# Nanobody swaps against a phosphodiester glycosidase domain-containing protein

The target is a phosphodiester glycosidase domain-containing protein from Catenulisporales, or possibly one domain of it.

Target sequence: MTNTGTGWRLSDADDAGVGYDGEQARRLIGSRFAWATAETWFAADDGRRLGVVTNGARAMVILVNGDDDPGEHLAAFGAEGESCGYILANGQSDTYADRDTVPLDTAGRAVAHLIDHGTWPDDVGVIADRGDPT

Starting nanobody: QVQLVESGGGLVQPGGSLRLSCAASRSLNAFYISGWYRQAPGKERESVASHSRFGRPNYADSVKGRFTISRDNAKNTVYLQMNSLKPEDTAVYYCTTFDLFTGEYSWGQGTQVTVSS

Predicted complex (target, then binder):
């Protein structure tokens, strides 16, 4: 069986070393709505990084496995179209295809599951990003 | 510590073209986002172009249609193709990246672009 999650900490310099369990991470992600939408990054003891960029309704959720391995991201297979308003920490505004993102509530649940159990929930789509041409 | 080195700046006449390069000291696969900012004398630094791994390139309105950001993973280099240059494009141009391993944005030293008759 999969182990419970590796120790995960927020990567923000102000909160460096603050540990998060799944429920704490879900609450943080859900509360980062509003005009100050920000990307949120967690770092695991084993070197993985978990990132969430939200526009208030949807989220890009990325799991990075290590140096030169960009890992994977969550997907809503079958979703068509795109959404904007994803504001990154450097001020860039991104537009992502909806198939490459998930609803915000789904992102929170999936992140909590990953942190607590070490795996994604069975009911979310995942796209491997290894060898990404762009 | 990611090192970014910009090059390709110079003096060019209005309507001309330049291609800026940003050579990175590690694989571009480690970067979630790469971007170009510029700063003219006496002005605040502003975003010009950026490209995240999963998004479409984003451009400032003032350069849209004239500038194109791109990457060459084999050379660990990010490019900014600048066409139809105008005097108001005169600035120091800076490359920036977000390093997935350090969780930090890194900046280059800058390259001067001067557009004048």
């Amino acid at each position: 069986m999969t182990n419970t999650g590796t120790g995960w900490r927020l990567s923000d310099a102000d909160d460096a070393g603050v540990g998060y369990d799944g429920e704490q991470a879900r609450r943080l992600i859900g509360s980062r709505f509003a005009w100050a939408t920000a990307e949120t990054w967690f770092a695991a003891d084993d070197g993985r990084r978990l990132g969430v960029v939200t526009n208030g309704a949807r989220a890009m959720v990325i799991l990075v496995n290590g140096d030169d391995d960009p890992g994977e991201h969550l997907a809503a297979f079958g979703a068509e179209g795109e959404s904007c308003g994803y504001i990154l920490a450097n001020g860039q505004s991104d537009t992502y295809a909806d198939r490459d993102t998930v609803p915000l509530d789904t992102a929170g649940r999936a992140v909590a599951h990953l942190i607590d159990h070490g795996t994604w929930p069975d009911d979310v789509g995942v796209i491997a990003d290894r060898g990404d041409p762009t | 510590q990611v090192q970014l080195v910009e090059s390709g700046g110079g003096l060019v006449q209005p309507g001309g073209s330049l291609r800026l390069s940003c050579a990175a000291s590690r694989s571009l696969n480690a970067f979630y986002i790469s971007g170009w900012y510029r700063q003219a004398p006496g002005k605040e630094r502003e975003s010009v172009a950026s490209h995240s791994r999963f998004g479409r390139p984003n451009y400032a309105d003032s350069v849209k249609g004239r500038f194109t950001i791109s990457r060459d993973n084999a050379k660990n280099t990010v490019y900014l193709q600048m066409n139809s240059l105008k005097p108001e494009d005169t600035a120091v141009y800076y490359c920036t990246t977000f390093d997935l391993f350090t969780g930090e944005y890194s900046w280059g030293q800058g390259t001067q672009v001067t557009v004048s008759s």

The target's site spans strands and loops, with hydrophobic residues such as Trp41, Met60, Ile62 and Val64 alongside charged ones such as Glu39, Arg49 and Asp94. Numbering is sequential along each chain and follows no antibody scheme. All structures and outcomes here are computed predictions, untested by experiment.

Each round swaps binder residues in the current lead, initially the starting nanobody.

## Round 1

Suppose R53F is introduced into CDR2. What happens to binding?

Prediction: Probably little changes. Arg53 rests against target Pro70, whereas Phe53 meets target Met60, Ile62 and Asp129, and CDR1 picks up contacts too. The added hydrophobic contact brings no clear benefit, so Arg53 stays.

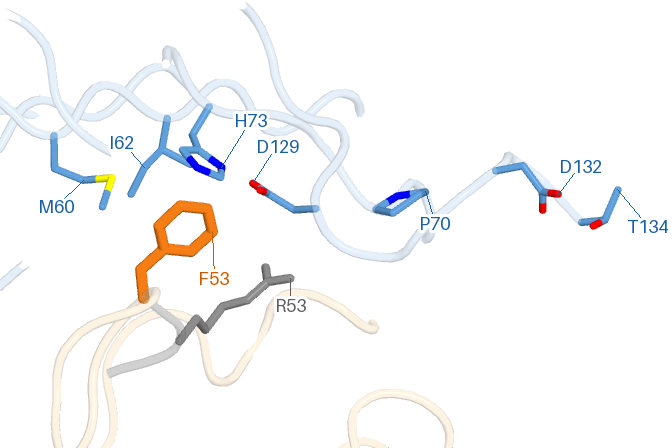
R53F near target Met60, Ile62, Pro70 and Asp129, with the old side chain gray, the new one orange and target residues blue. In every panel, a dashed line is a polar contact in that particular model; a bond that most other predictions lack is treated as absent in the text.

## Round 2

Is the variant with Y32R in CDR1 and G55V in CDR2 worth pursuing?

Prediction: No, it is expected to bind far worse. Tyr32 lies against target Ile62 and Leu88 and hydrogen-bonds to Tyr96, while Gly55 grazes target Thr95 and Tyr96. The variant cannot be placed reliably. A charge beside hydrophobic residues or crowding in CDR2 could be responsible.

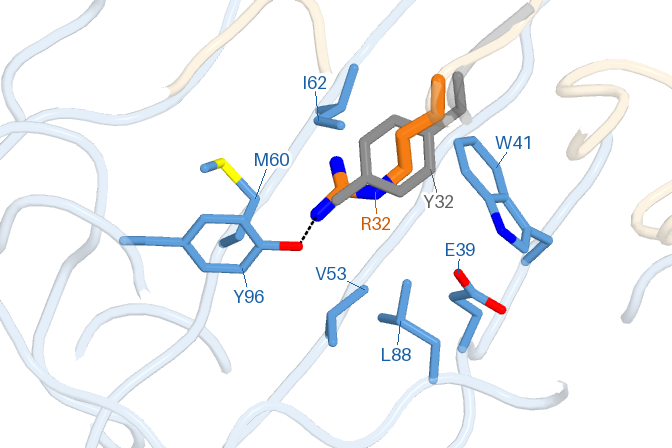
Y32R with target Ile62, Leu88 and Tyr96.

## Round 3

What happens to binding when the binder carries G55P?

Prediction: It probably deteriorates. No dependable bound structure emerges. Since Gly55 hardly contacts the target, its value may lie in its small size or backbone freedom, both of which proline removes.

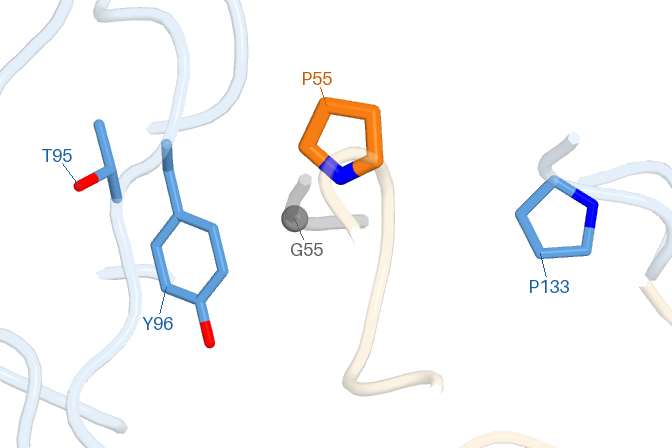
G55P with target Thr95, Tyr96 and Pro133.

## Round 4

Would one anticipate weaker binding from S27R in CDR1 together with G55P?

Prediction: Yes, much weaker binding is anticipated. Ser27 hydrogen-bonds to target Asp68. Arginine could in principle pair with that acid, but the variant's position is too uncertain to tell. The loss exceeds that from G55P alone, suggesting that Arg27 adds a cost in this combination.

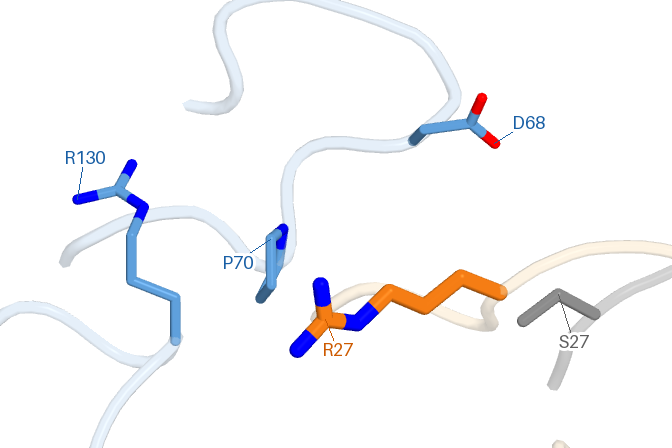
S27R with target Asp68, Pro70 and Arg130.

## Round 5

Is I33Q in CDR1 a gain-of-affinity swap?

Prediction: No, predicted affinity is about the same. Ile33 only brushes target Leu88, while Gln33 presses against it and hydrogen-bonds to target Asn90 and Gln92. Those bonds may merely repay the cost of taking an amide out of water. Ile33 stays.

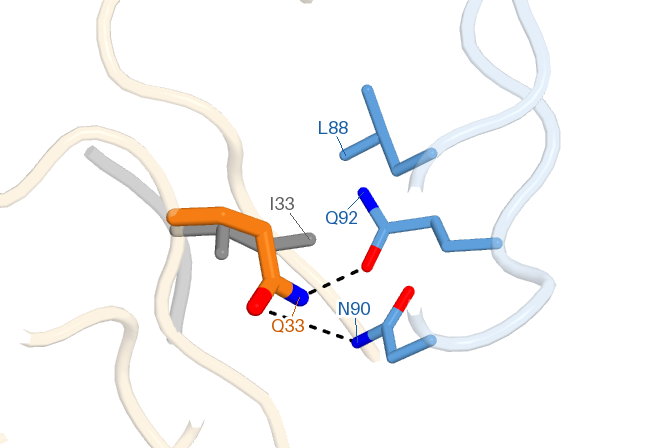
I33Q with target Leu88, Asn90 and Gln92.

## Round 6

True or false: F101H in CDR3 would favor binding?

Prediction: False; binding would be essentially unaffected. Both residues hydrogen-bond to target Arg49 through their backbone, which an exchange of rings can preserve. The current lead keeps Phe101.

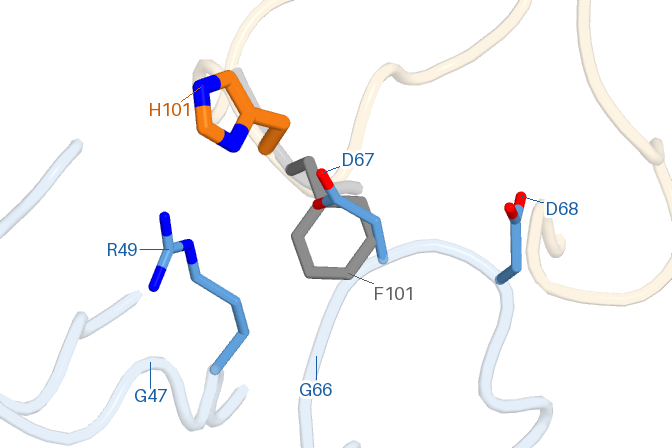
F101H with target Arg49 and nearby Gly66, Asp67 and Asp68.

## Round 7

Suppose F54K in CDR2 and T102D in CDR3 are introduced together. What happens to binding?

Prediction: It probably weakens. Phe54 nestles among target Met60, Ile62, His73, Tyr96 and Asp129. Lys54 forms a salt bridge with Asp129 but gives up Ile62 and Tyr96. Binder position 102 makes no lasting contact either way. Lost aromatic packing is the likelier cause, though neither swap is tested alone.

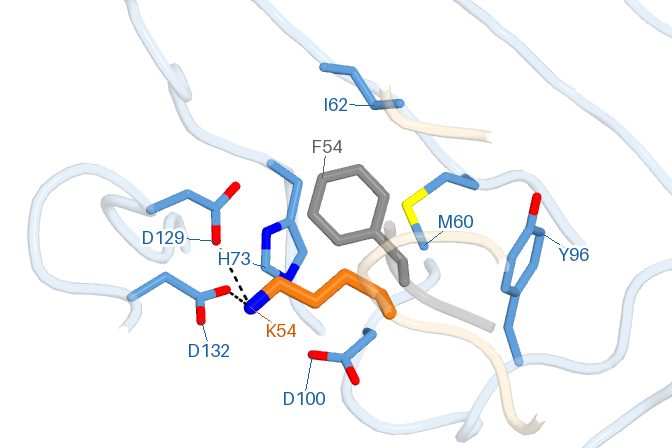
F54K with target Met60, Ile62, His73, Tyr96 and Asp129.

## Round 8

Is the CDR3 variant with F98R and Y105K worth pursuing?

Prediction: No, its modelled binding is worse. Phe98 leans on target Trp41, and Tyr105 hydrogen-bonds to target Glu39 while touching Ala89 and Asn90. The variant's contacts are uncertain, but flexible, charged chains may replace this ring packing poorly.

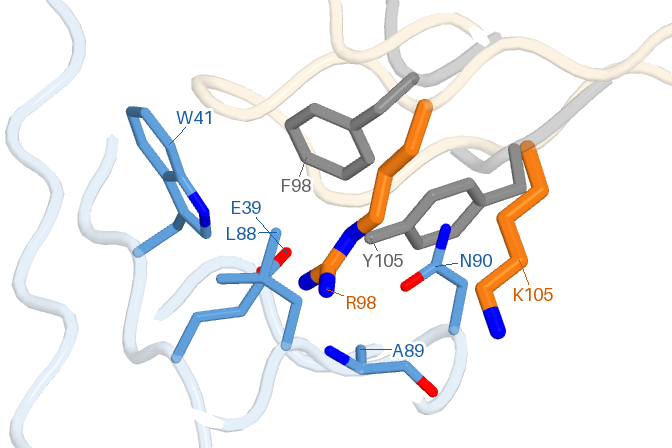
F98R and Y105K laid onto the earlier design's pose, with target Glu39, Trp41, Ala89 and Asn90.

## Round 9

What happens to binding when CDR3 carries L100Q?

Prediction: It probably improves. Leu100 contacts target Trp41 and Val64, with a backbone hydrogen bond to Arg49. Gln100 keeps Trp41 and hydrogen-bonds to target Glu39, and the nanobody shifts. Binder Ala30, Arg53 and Arg56 gain contacts with target Ile62, Asp129 and Thr95, respectively, while binder Phe98 and Tyr105 lose packing.

An amide suits a spot between a ring and an acid, though the gain may come from the overall repositioning. This variant becomes the current lead.

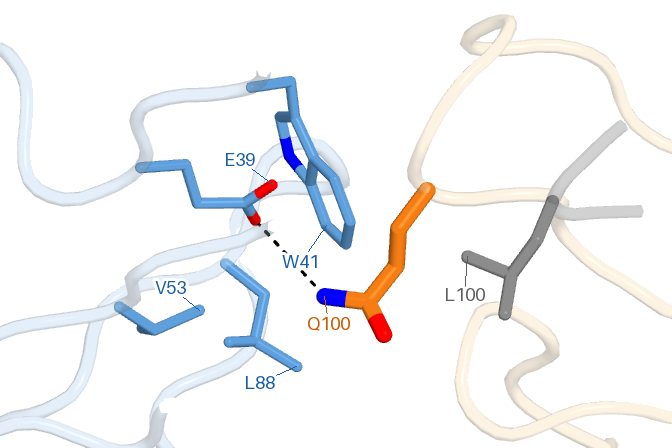
L100Q with target Glu39 and Trp41, the old binder laid onto the new pose.

## Round 10

Would one anticipate G55N to bind less well than the current lead?

Prediction: Yes, far weaker binding is anticipated. Gly55 skims target Asp94, Thr95 and Tyr96, whereas Asn55 touches Tyr96 and hydrogen-bonds to Asp94 and the Thr95 backbone. However, binder Arg56 loses its backbone pairing and packing with Thr95, and binder Arg53 loses its bond to the target's Asp129 backbone. A side chain here seems to disturb its neighbors more than its own bonds can offset.

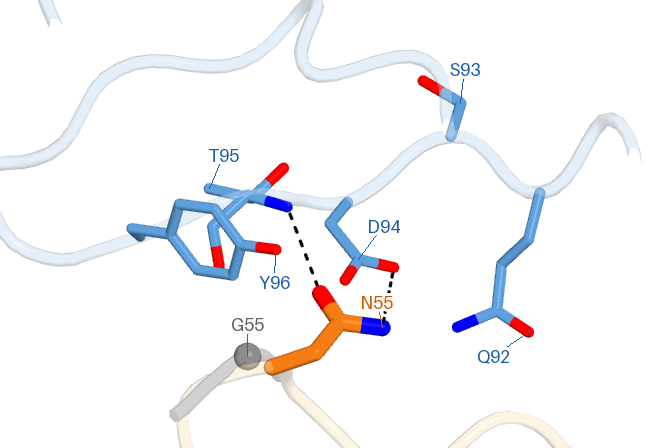
G55N with target Asp94, Thr95 and Tyr96.

## Round 11

Do N29D in CDR1 and G55Q together raise affinity?

Prediction: No, computed affinity falls sharply. Asn29 sits against target Pro70 and hydrogen-bonds to the Asp67 backbone. The variant has no trustworthy placement. Asp29 may be repelled by this acidic loop, but losing Gly55 could explain the result by itself.

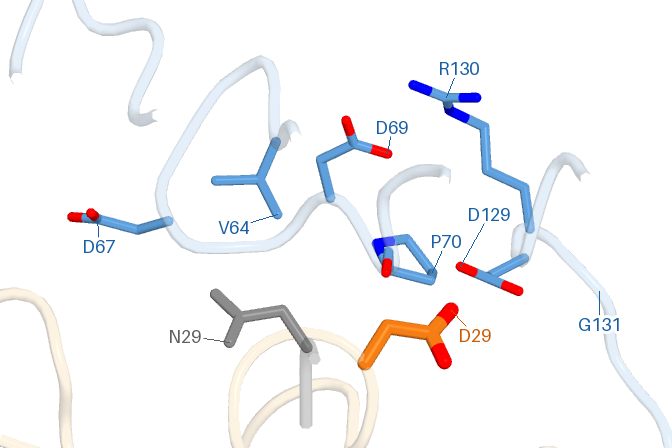
N29D laid onto the earlier design's pose, with target Asp67, Asp69 and Pro70.

## Round 12

True or false: F101E would favor binding?

Prediction: False; it would likely disfavor it. In the current lead, Phe101 lies against target Ser11, Trp41 and Arg49. Glu101 still touches Trp41, hydrogen-bonds to Ser11 and forms a salt bridge with Arg49, but binder Arg56 loses its backbone bond to target Thr95. Given the earlier tolerance of histidine, a ring may suit this surface better than an acid.

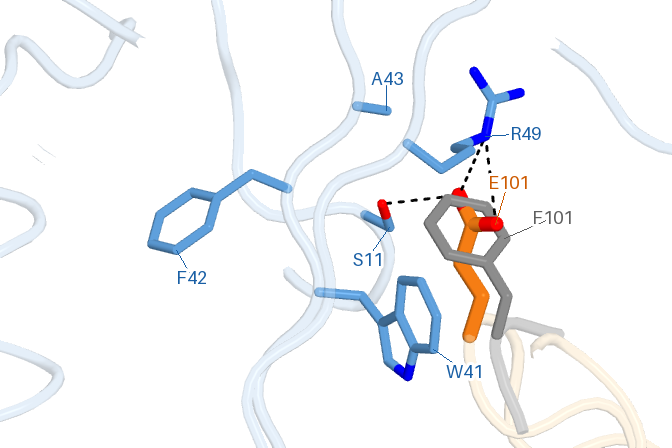
F101E with target Ser11, Trp41 and Arg49.

## Round 13

Suppose S34T in CDR1 and G103R in CDR3 are introduced together. What happens to binding?

Prediction: It likely improves. Neither Ser34 nor Thr34 holds a target contact, nor does Gly103, but Arg103 reaches target Ala89. That packing may help, or Thr34 may steady the binder internally; the effects cannot be separated. Both swaps join the current lead.

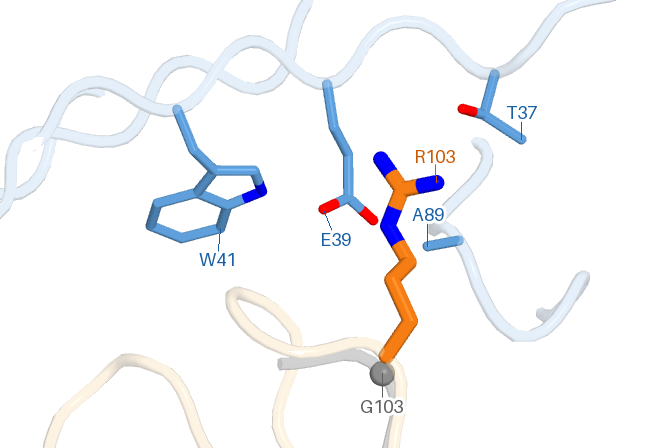
G103R with target Glu39, Trp41 and Ala89.

## Round 14

Is F31I in CDR1 worth pursuing?

Prediction: Yes, it is predicted to bind better. Ile31 meets the same target residues as Phe31: Trp41, Arg49 and Val64. Binder Ser27 gains a backbone hydrogen bond to target Asp68, while binder Phe54 leaves target Ile62 and binder Gln100 loses its bond to target Glu39. The smaller, branched side chain may fit better, though the contacts alone do not explain the gain. F31I is carried forward.

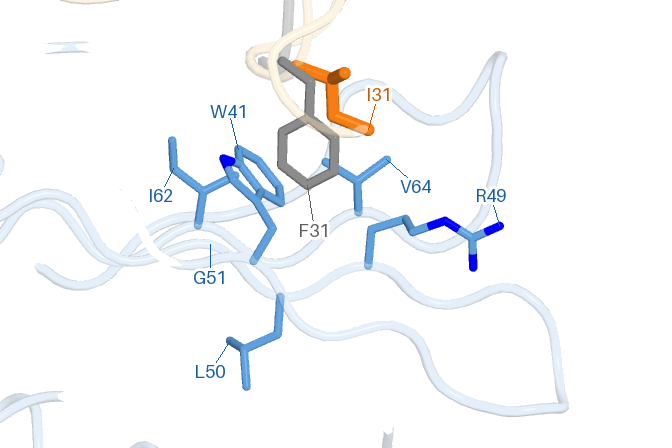
F31I with target Trp41, Arg49 and Val64.

## Round 15

What happens to binding when the binder carries S27A?

Prediction: It probably stays level. Ala27 keeps serine's packing and backbone hydrogen bond with target Asp68, so the hydroxyl appears dispensable. Binder Arg103 gains contacts with target Ala13 and a salt bridge to Asp14, without evident benefit. Ser27 stays.

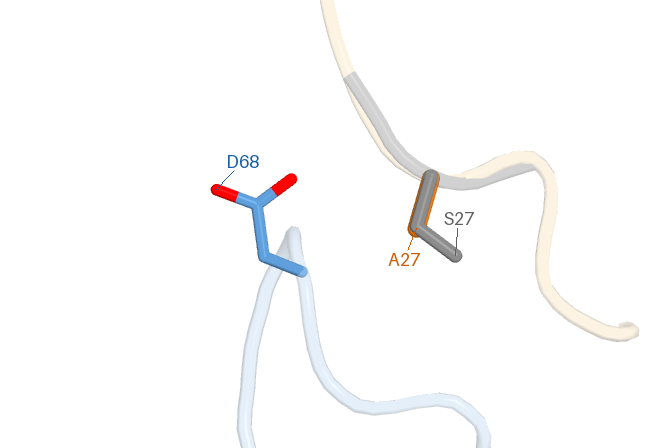
S27A with target Asp68.

## What this target wants from a binder

The best design, from round 14, carries F31I, S34T, L100Q and G103R and is predicted to bind far better than the start.

Final sequence: QVQLVESGGGLVQPGGSLRLSCAASRSLNAIYITGWYRQAPGKERESVASHSRFGRPNYADSVKGRFTISRDNAKNTVYLQMNSLKPEDTAVYYCTTFDQFTREYSWGQGTQVTVSS

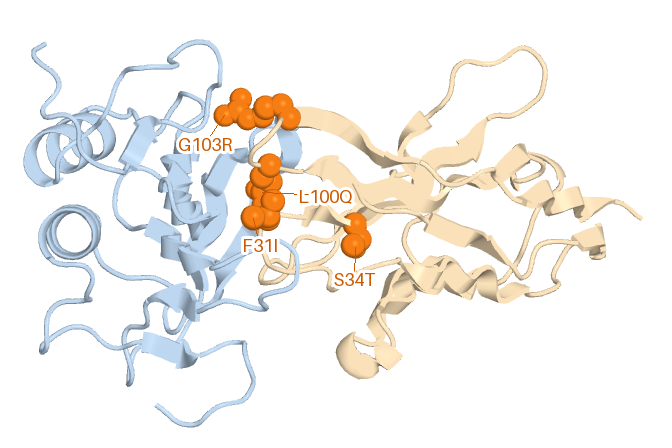
The final complex, with the target pale blue, the binder pale orange and side chains that differ from the start as orange spheres.

Around target Trp41, the predictions favor a branched hydrophobic residue at binder position 31, glutamine over leucine at 100 and a ring at 101. They also favor Thr34 and Arg103 as a pair.

In CDR2, they favor aromatic Phe54 against target Met60, His73 and Tyr96, followed by glycine at 55. Polar contacts complete the modelled interface: binder Ser50, Ser52 and Arg56 meet target Gln92, Asp94 and Glu82, while binder Arg26, Ser27 and Asn29 engage the target's acidic loop from Asp67 to Asp69.

Above all, the predictions argue against replacing Gly55. They also disfavor trading the binder's interface rings for charges, shown singly at 101 and only in paired swaps at 32, 54, 98 and 105. An added hydrogen bond or salt bridge is not enough to expect tighter binding.